# Refining a Minibinder Against a DUF5655 Protein

The target is a DUF5655 domain-containing protein.

Target sequence: MHPTEEDLAGFFGTHDTERHLYDVFAGRTLAGFPGTRVKVHRTQISFYHPRLFAAVWLPVRAVRGRPEAYVVVTFMLDRQLDSPRIVESVEPRPGRWTHHVLVSTPQEIDDELLGWVEQARQLADHG

Starting binder: MEVPEVDRIRVEIDRDPASGSLDVIHVRLYDEETDEEDELFLDADDYPNITVREILELADIPR

This is the structural model for those sequences.
């Protein structure tokens, strides 16, 4: 199941830069992972295969030190990554490390990020 | 209206003031019977006074 244009337009509104970043990320993620289900929530877009493995969400307020336009890409692994790209990772939840990455340019949707997301998807397959 | 699948909600906020990083509210939604879970991520700066009602609305849990 994939979101409709109406769903995406409603979620992003006039945030065209953020919509483009989402389109690039989702396009590469869905091409790599057939059978991925995507759901648009009020505050995030979630990716499942079949369990939740990633989400894209939009900042509501400006935060000092961050780009003017960006999305947050969130994914869950069974370990904590050590990378300067991770702006926050939270303490383990029953074998689950949640990581947040800011994406402000299409070039940041690269093999490294997609590799992390693929690992998260593989873990979601094992239930 | 279908019966909600969520049996338990856990809300966690981890803060690391030393890092100056993003403070995320993690809302974990569980279906205990199927061992399925879903999760919502909210910027704590956007929701300084989040309520239980608001969490349920954001999780699309019907009433």
């Amino acid at each position: 199941m994939h979101p409709t244009e109406e769903d995406l337009a409603g979620f992003f509104g006039t945030h065209d830069t953020e919509r483009h970043l989402y389109d690039v990320f989702a396009g590469r993620t869905l091409a790599g992972f057939p059978g991925t289900r995507v759901k648009v929530h009020r505050t995030q877009i979630s990716f499942y295969h079949p369990r939740l493995f990633a989400a894209v969400w939009l900042p509501v307020r400006a935060v000092r030190g961050r780009p003017e336009a960006y999305v947050v890409v969130t994914f869950m692994l069974d370990r904590q990554l050590d990378s300067p790209r991770i702006v926050e990772s939270v303490e383990p939840r029953p074998g689950r490390w949640t990581h947040h990455v800011l994406v402000s340019t299409p070039q940041e949707i690269d093999d490294e990020l997609l590799g992390w997301v693929e690992q998260a998807r593989q873990l979601a397959d094992h239930g | 209206m279908e019966v909600p699948e969520v049996d338990r909600i856990r809300v966690e906020i981890d803060r690391d003031p030393a890092s100056g990083s993003l403070d995320v509210i993690h809302v974990r939604l569980y279906d205990e019977e199927t061992d399925e879970e879903d999760e919502l991520f909210l910027d704590a700066d956007d929701y300084p006074n989040i309520t239980v009602r608001e969490i349920l609305e954001l999780a699309d849990i019907p009433r």

Nothing here is measured: every structure and outcome is a computed prediction.

## Step 1: D38A/L58F

In the starting design, our first template, binder Asp38 hydrogen-bonds to target Tyr48, and the helix residue Leu58 rests against target Arg42. With D38A/L58F, predicted affinity worsens sharply, and the template stays.

No reliable bound arrangement emerges. Alanine cannot form the side-chain hydrogen bond, and phenylalanine may fit poorly, but the two effects cannot be separated.

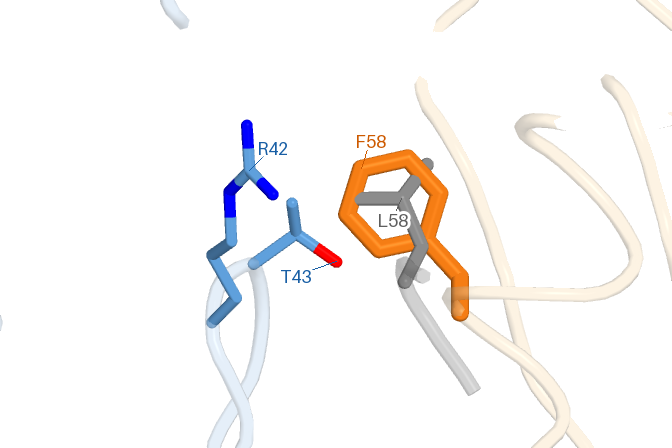
L58F overlaid on the template's pose near target Arg42 and Thr43, with the old side chain gray, the new one orange and target residues blue. Throughout, dashed lines are the polar contacts of just the one model drawn; the text follows the consensus of the predictions, so the two can differ.

## Step 2: E36Q/E37V

On the binder's third strand, Glu36 has no stable partner, while Glu37 forms a salt bridge with target Arg96. Modelled binding by E36Q/E37V trails that of the template.

Gln36 only grazes target Arg51, Arg93 and Arg96, and Val37 makes no lasting contact. Removing two negative charges probably weakens attraction to this arginine-rich patch.

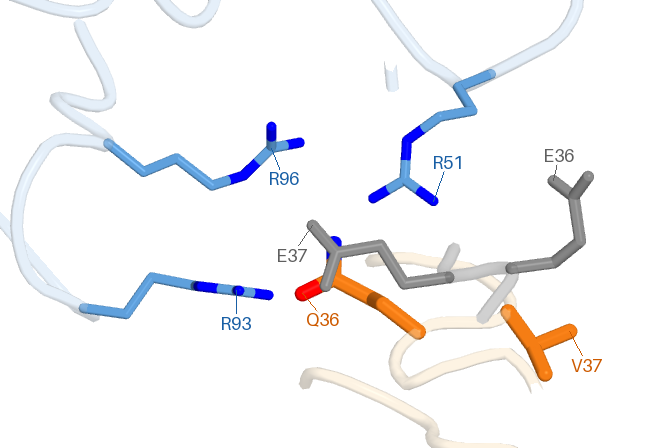
E36Q/E37V with target Arg51, Arg93 and Arg96.

## Step 3: E39Q/L40T/E57I

Binder Glu39 makes a backbone hydrogen bond to target Gln44, touches Leu52 and pairs with Arg96. Binder Leu40 brushes Gln44, and Glu57 has no steady partner. The predicted change in binding for E39Q/L40T/E57I is a large decrease.

The variant cannot be placed with confidence. Glutamine plausibly gives up the salt bridge without adding anything in return, though the other substitutions may contribute.

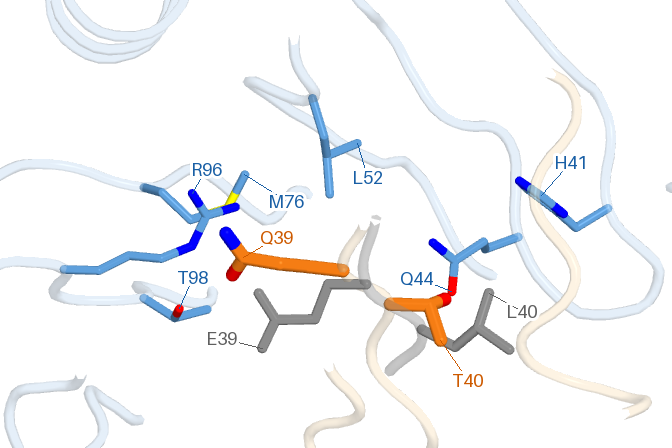
E39Q/L40T overlaid on the template's pose near target Gln44, Leu52 and Arg96.

## Step 4: A18S/S21I

Both positions lie in a binder loop, where Ala18 has no lasting contact and Ser21 skims target Arg66 and Val87. In silico, A18S/S21I should raise affinity, and the variant becomes the template.

Ile21 settles against both target residues and adds a backbone hydrogen bond to Arg66, while Ser18 remains free. The larger hydrophobic side chain is the likelier contributor, although it is not tested alone.

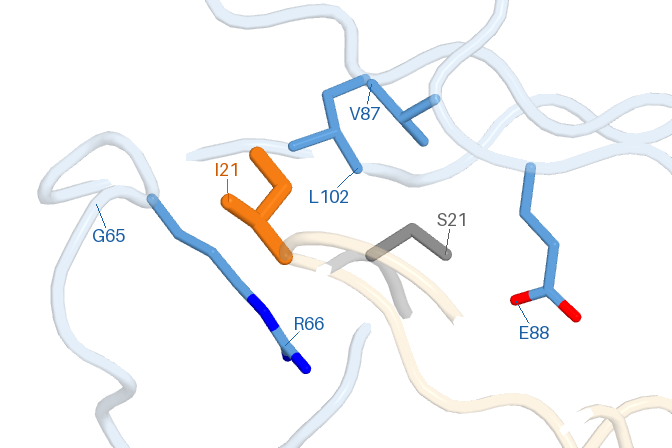
S21I with target Arg66, Val87 and Leu102.

## Step 5: L22Y/R28F

The binder's loop residue Leu22 nestles against target Val72, Val87 and His100. Arg28, on its second strand, sits near the similarly charged target Arg93. With L22Y/R28F installed, the design is expected to be a far inferior binder.

Tyr22 lies against target Arg66, Val87 and Glu88, Phe28 meets target Pro92, and binder Ile21 loses its backbone hydrogen bond. Tyrosine may be too large for leucine's site and displace the loop.

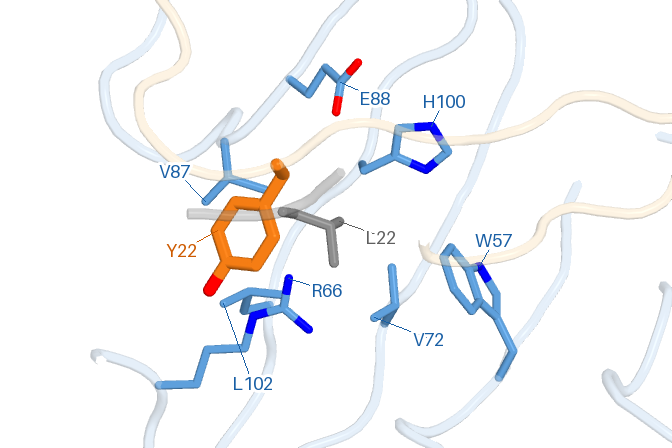
L22Y with target Arg66, Val72, Val87, Glu88 and His100.

## Step 6: D23T/F41M

Binder Asp23 just reaches target Glu88. Phe41, on the third strand, contacts target Leu52, Ala55, Trp57, Thr74, Thr98 and His100, with a backbone hydrogen bond to Gln44. For D23T/F41M, computed affinity worsens greatly.

No dependable complex results. Flexible methionine probably cannot cover this broad surface as an aromatic ring does, but D23T may also matter.

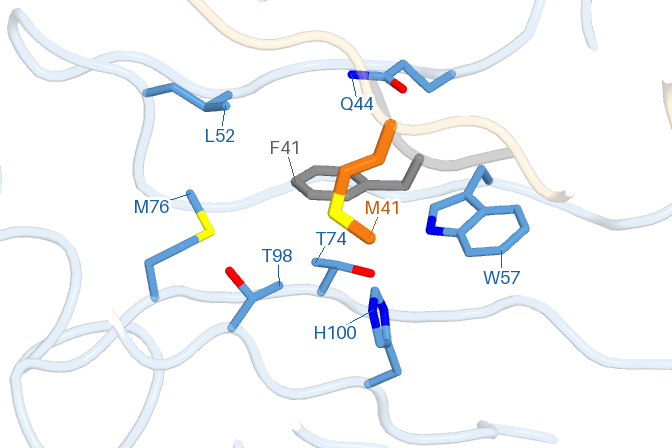
F41M overlaid on the template's pose among target Leu52, Trp57, Thr74 and His100.

## Step 7: R28Y/E39N

Binder Arg28 is near target Arg93, and Glu39 bridges to target Arg96. Predicted binding by R28Y/E39N falls far behind the template's.

Tyr28 touches target Pro92. Asn39 keeps the contacts with target Gln44 and Leu52 but only hydrogen-bonds to Arg96, which gains a salt bridge with binder Glu37. These modest shifts do not explain so large a loss.

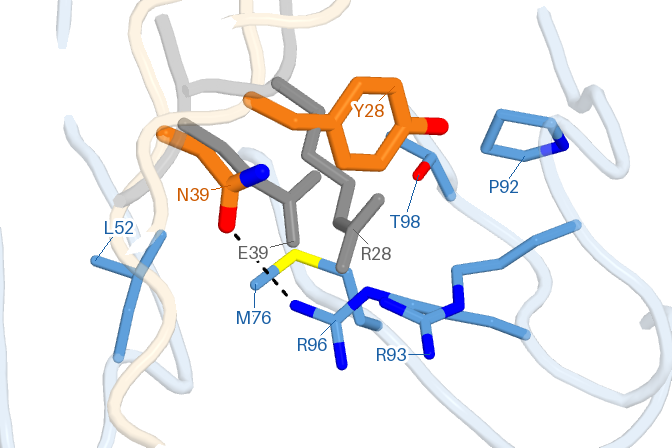
R28Y/E39N with target Leu52, Pro92, Arg93 and Arg96.

## Step 8: D23T/E39R/A59W

Binder Asp23 and Ala59 lightly touch target Glu88 and His41, respectively, while Glu39 pairs with target Arg96. The computed change in binding for D23T/E39R/A59W is a steep decrease.

The binder's placement becomes uncertain. Arg39 would bring positive charge toward target Arg96, so repulsion is a reasonable suspect, though either accompanying substitution could share the blame.

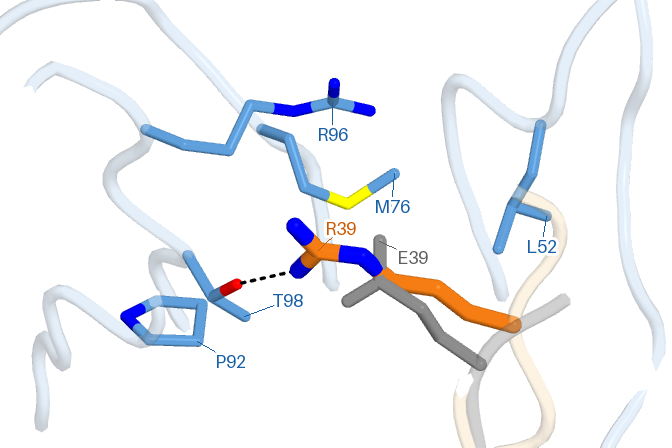
E39R with target Leu52, Met76 and Arg96.

## Step 9: E37R/Y47A

In this template, binder Glu37 pairs with target Arg93, and the loop residue Tyr47 leans on target Thr43. In silico, E37R/Y47A should lower affinity.

Neither new residue holds a contact, and binder Ile21 loses its backbone hydrogen bond. Reversing a charge beside the target's arginines is probably unfavorable, and the missing ring may add to the cost.

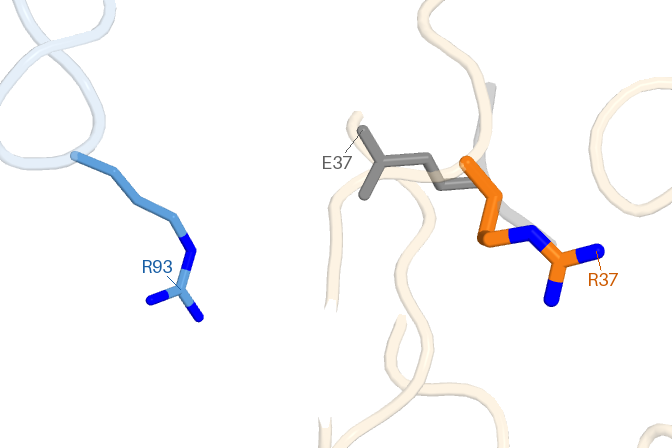
E37R with target Arg93.

## Step 10: D16S/D45L

In the binder's loops, Asp16 grazes target Glu88, and Asp45 forms a salt bridge with target Arg66. With D16S/D45L installed, the design is predicted to be a superior binder and becomes the template.

Ser16 brushes target Val90, and Leu45 makes a backbone hydrogen bond to target Arg61. Binder Asp60 gains a salt bridge with target Arg42. These contacts, perhaps with less repulsion at position 16, appear to outweigh the lost ion pair.

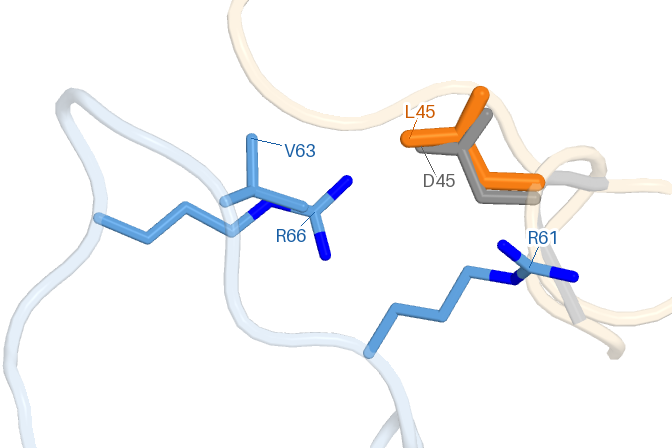
D45L with target Arg61, Val63 and Arg66.

## Step 11: L22N/E57D

Binder Leu22 contacts target Trp57, Val72, Val87 and His100, while the helix residue Glu57 skims target Arg42. With L22N/E57D, predicted affinity worsens.

Neither replacement engages the target steadily. Polar asparagine probably suits this largely hydrophobic site poorly. Together with step 5, this suggests that both size and polarity matter at position 22.

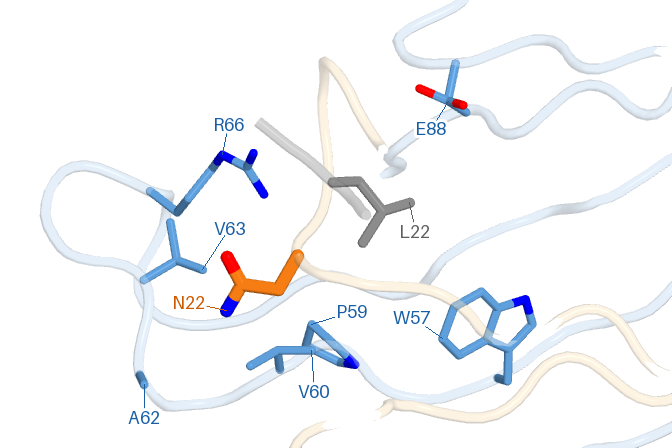
L22N with target Trp57, Pro59, Arg66 and Glu88.

## Step 12: D14I/V24T/E39W

On the binder's strands, Asp14 touches target Pro92, Val24 contacts target Trp57, Glu88 and His100, and Glu39 bridges to target Arg96. Modelled binding by D14I/V24T/E39W surpasses that of the template, and all three substitutions carry forward.

Ile14 stays on Pro92, and Thr24 adds a hydrogen bond to Glu88 alongside the existing backbone one. Trp39 loses the salt bridge but spreads across target Leu52, Met76, Pro92 and Arg93. Unlike earlier replacements here, its large ring may repay the lost charge with packing, although no substitution is isolated.

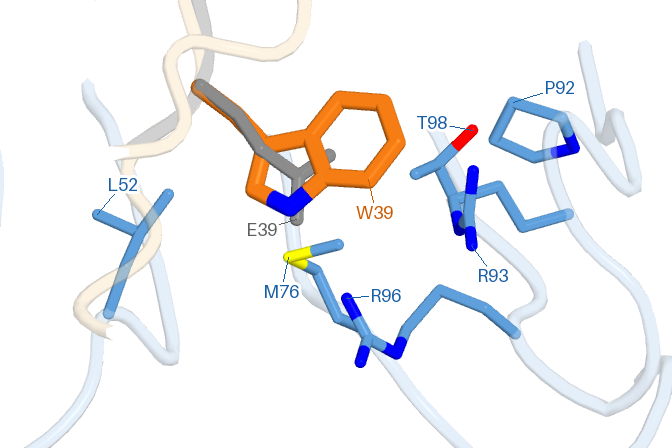
E39W with target Leu52, Met76, Pro92 and Arg93.

## Step 13: G20A/L58K

The binder's loop residue Gly20 has no stable contact, and Leu58 lies against target Arg42 and Thr43. The predicted change in binding for G20A/L58K is a large decrease.

Ala20 stays unengaged, and Lys58 retains only Thr43. Lysine may be repelled by Arg42, while alanine may restrict a loop shape that glycine allows.

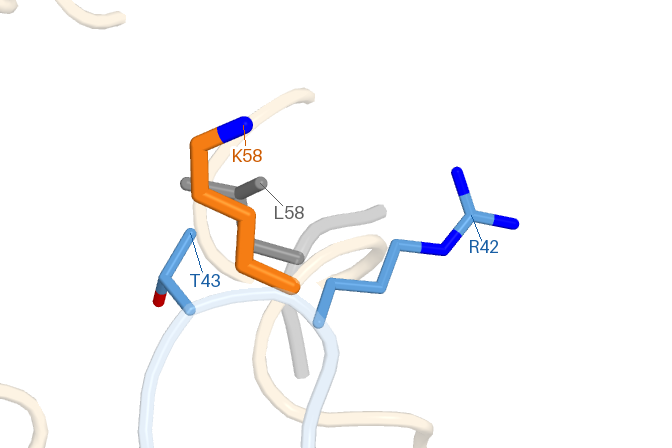
L58K with target Arg42 and Thr43.

## Step 14: H26N/L58K

His26, on the binder's second strand, touches target Val90 and Pro92 and hydrogen-bonds to Thr98 and His100. Binder Leu58 again starts against target Arg42 and Thr43. In silico, H26N/L58K should lower affinity.

Asn26 loses His100, and Lys58 loses Arg42. A second setback involving Lys58 casts suspicion on positive charge there.

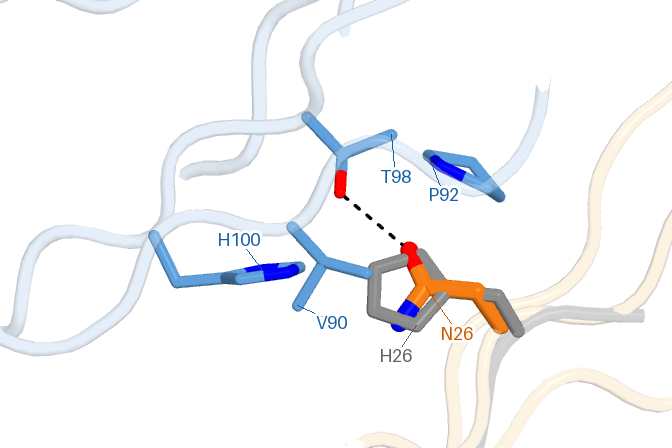
H26N with target Val90, Pro92, Thr98 and His100.

## Step 15: V3T/L29M

Neither Val3, near the binder's N-terminus, nor Leu29, on its second strand, holds a target contact. With V3T/L29M installed, the design is expected to be a roughly equivalent binder, and the template stays.

Both new residues also remain off the interface, which probably explains the tolerance.

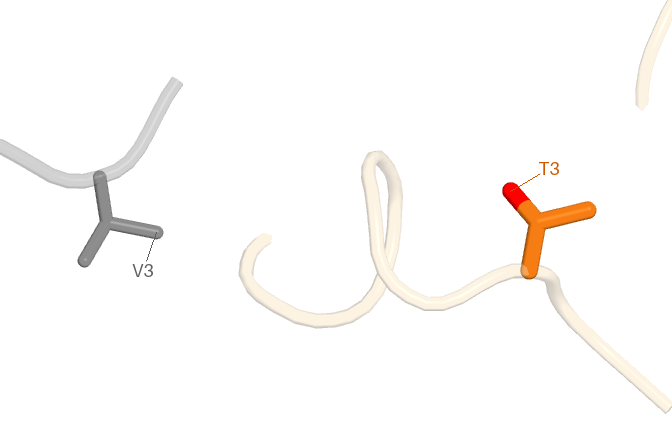
V3T, with the template overlaid on the variant's pose and no target residue near enough to draw.

## Step 16: S19K/H26N/I50V

The binder's loop residues Ser19 and Ile50 lack steady partners, whereas His26 contacts target Val90, Pro92, Thr98 and His100. With S19K/H26N/I50V, predicted affinity is about maintained, and the template stays.

Lys19 and Val50 remain free. Asn26 keeps only the Thr98 hydrogen bond, but binder Thr24 gains one to His100, perhaps compensating. This tolerance points toward L58K as the main liability in step 14.

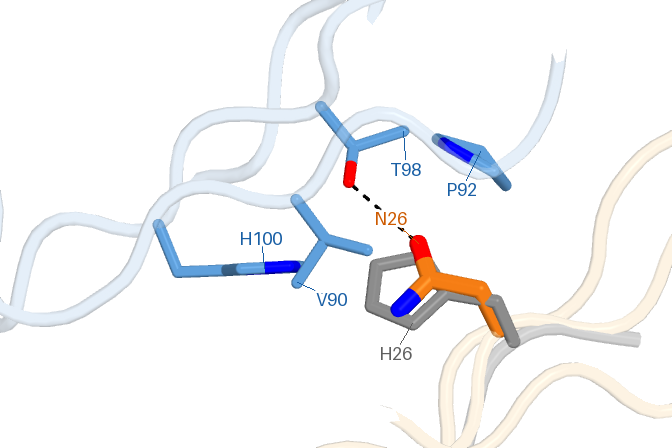
H26N beside target Val90, Pro92, Thr98 and His100.

## The best design and what the target wants

The best design comes from step 12. It carries D14I/D16S/A18S/S21I/V24T/E39W/D45L and is predicted to bind far better than the start.

Final binder: MEVPEVDRIRVEIIRSPSSGILDTIHVRLYDEETDEEDWLFLDALDYPNITVREILELADIPR

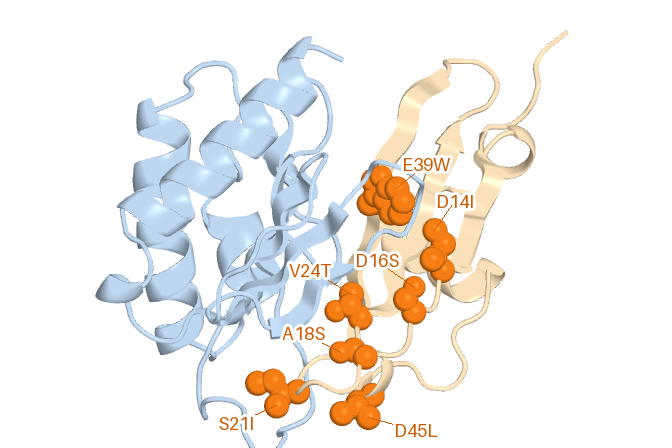
The final complex, with the target pale blue, the binder pale orange and side chains that differ from the start as orange spheres.

Because substitutions come in groups, preferences at single positions are inferences. The predictions favor aromatic residues on the binder's third strand: Trp39 against target Leu52, Met76 and Pro92, and Phe41 against target Trp57, Thr74 and His100, both with backbone hydrogen bonds to target Gln44. They also favor aliphatic residues, with Ile21 and Leu22 around target Val87, and Leu58 beside target Arg42.

Around this packing, the favored polar residues are binder Thr24 facing target Glu88, Glu37 facing the target's arginines, and Asp38 facing target Tyr48. Binder position 26 appears to accept histidine or asparagine, either of which bonds to target Thr98.

The predictions disfavor designs with positive charge at binder positions 37, 39 or 58, an amide at 39, tyrosine or asparagine at 22, an aromatic ring at 28, or methionine at 41. They tolerate giving up a salt bridge best when new packing or backbone contacts take its place.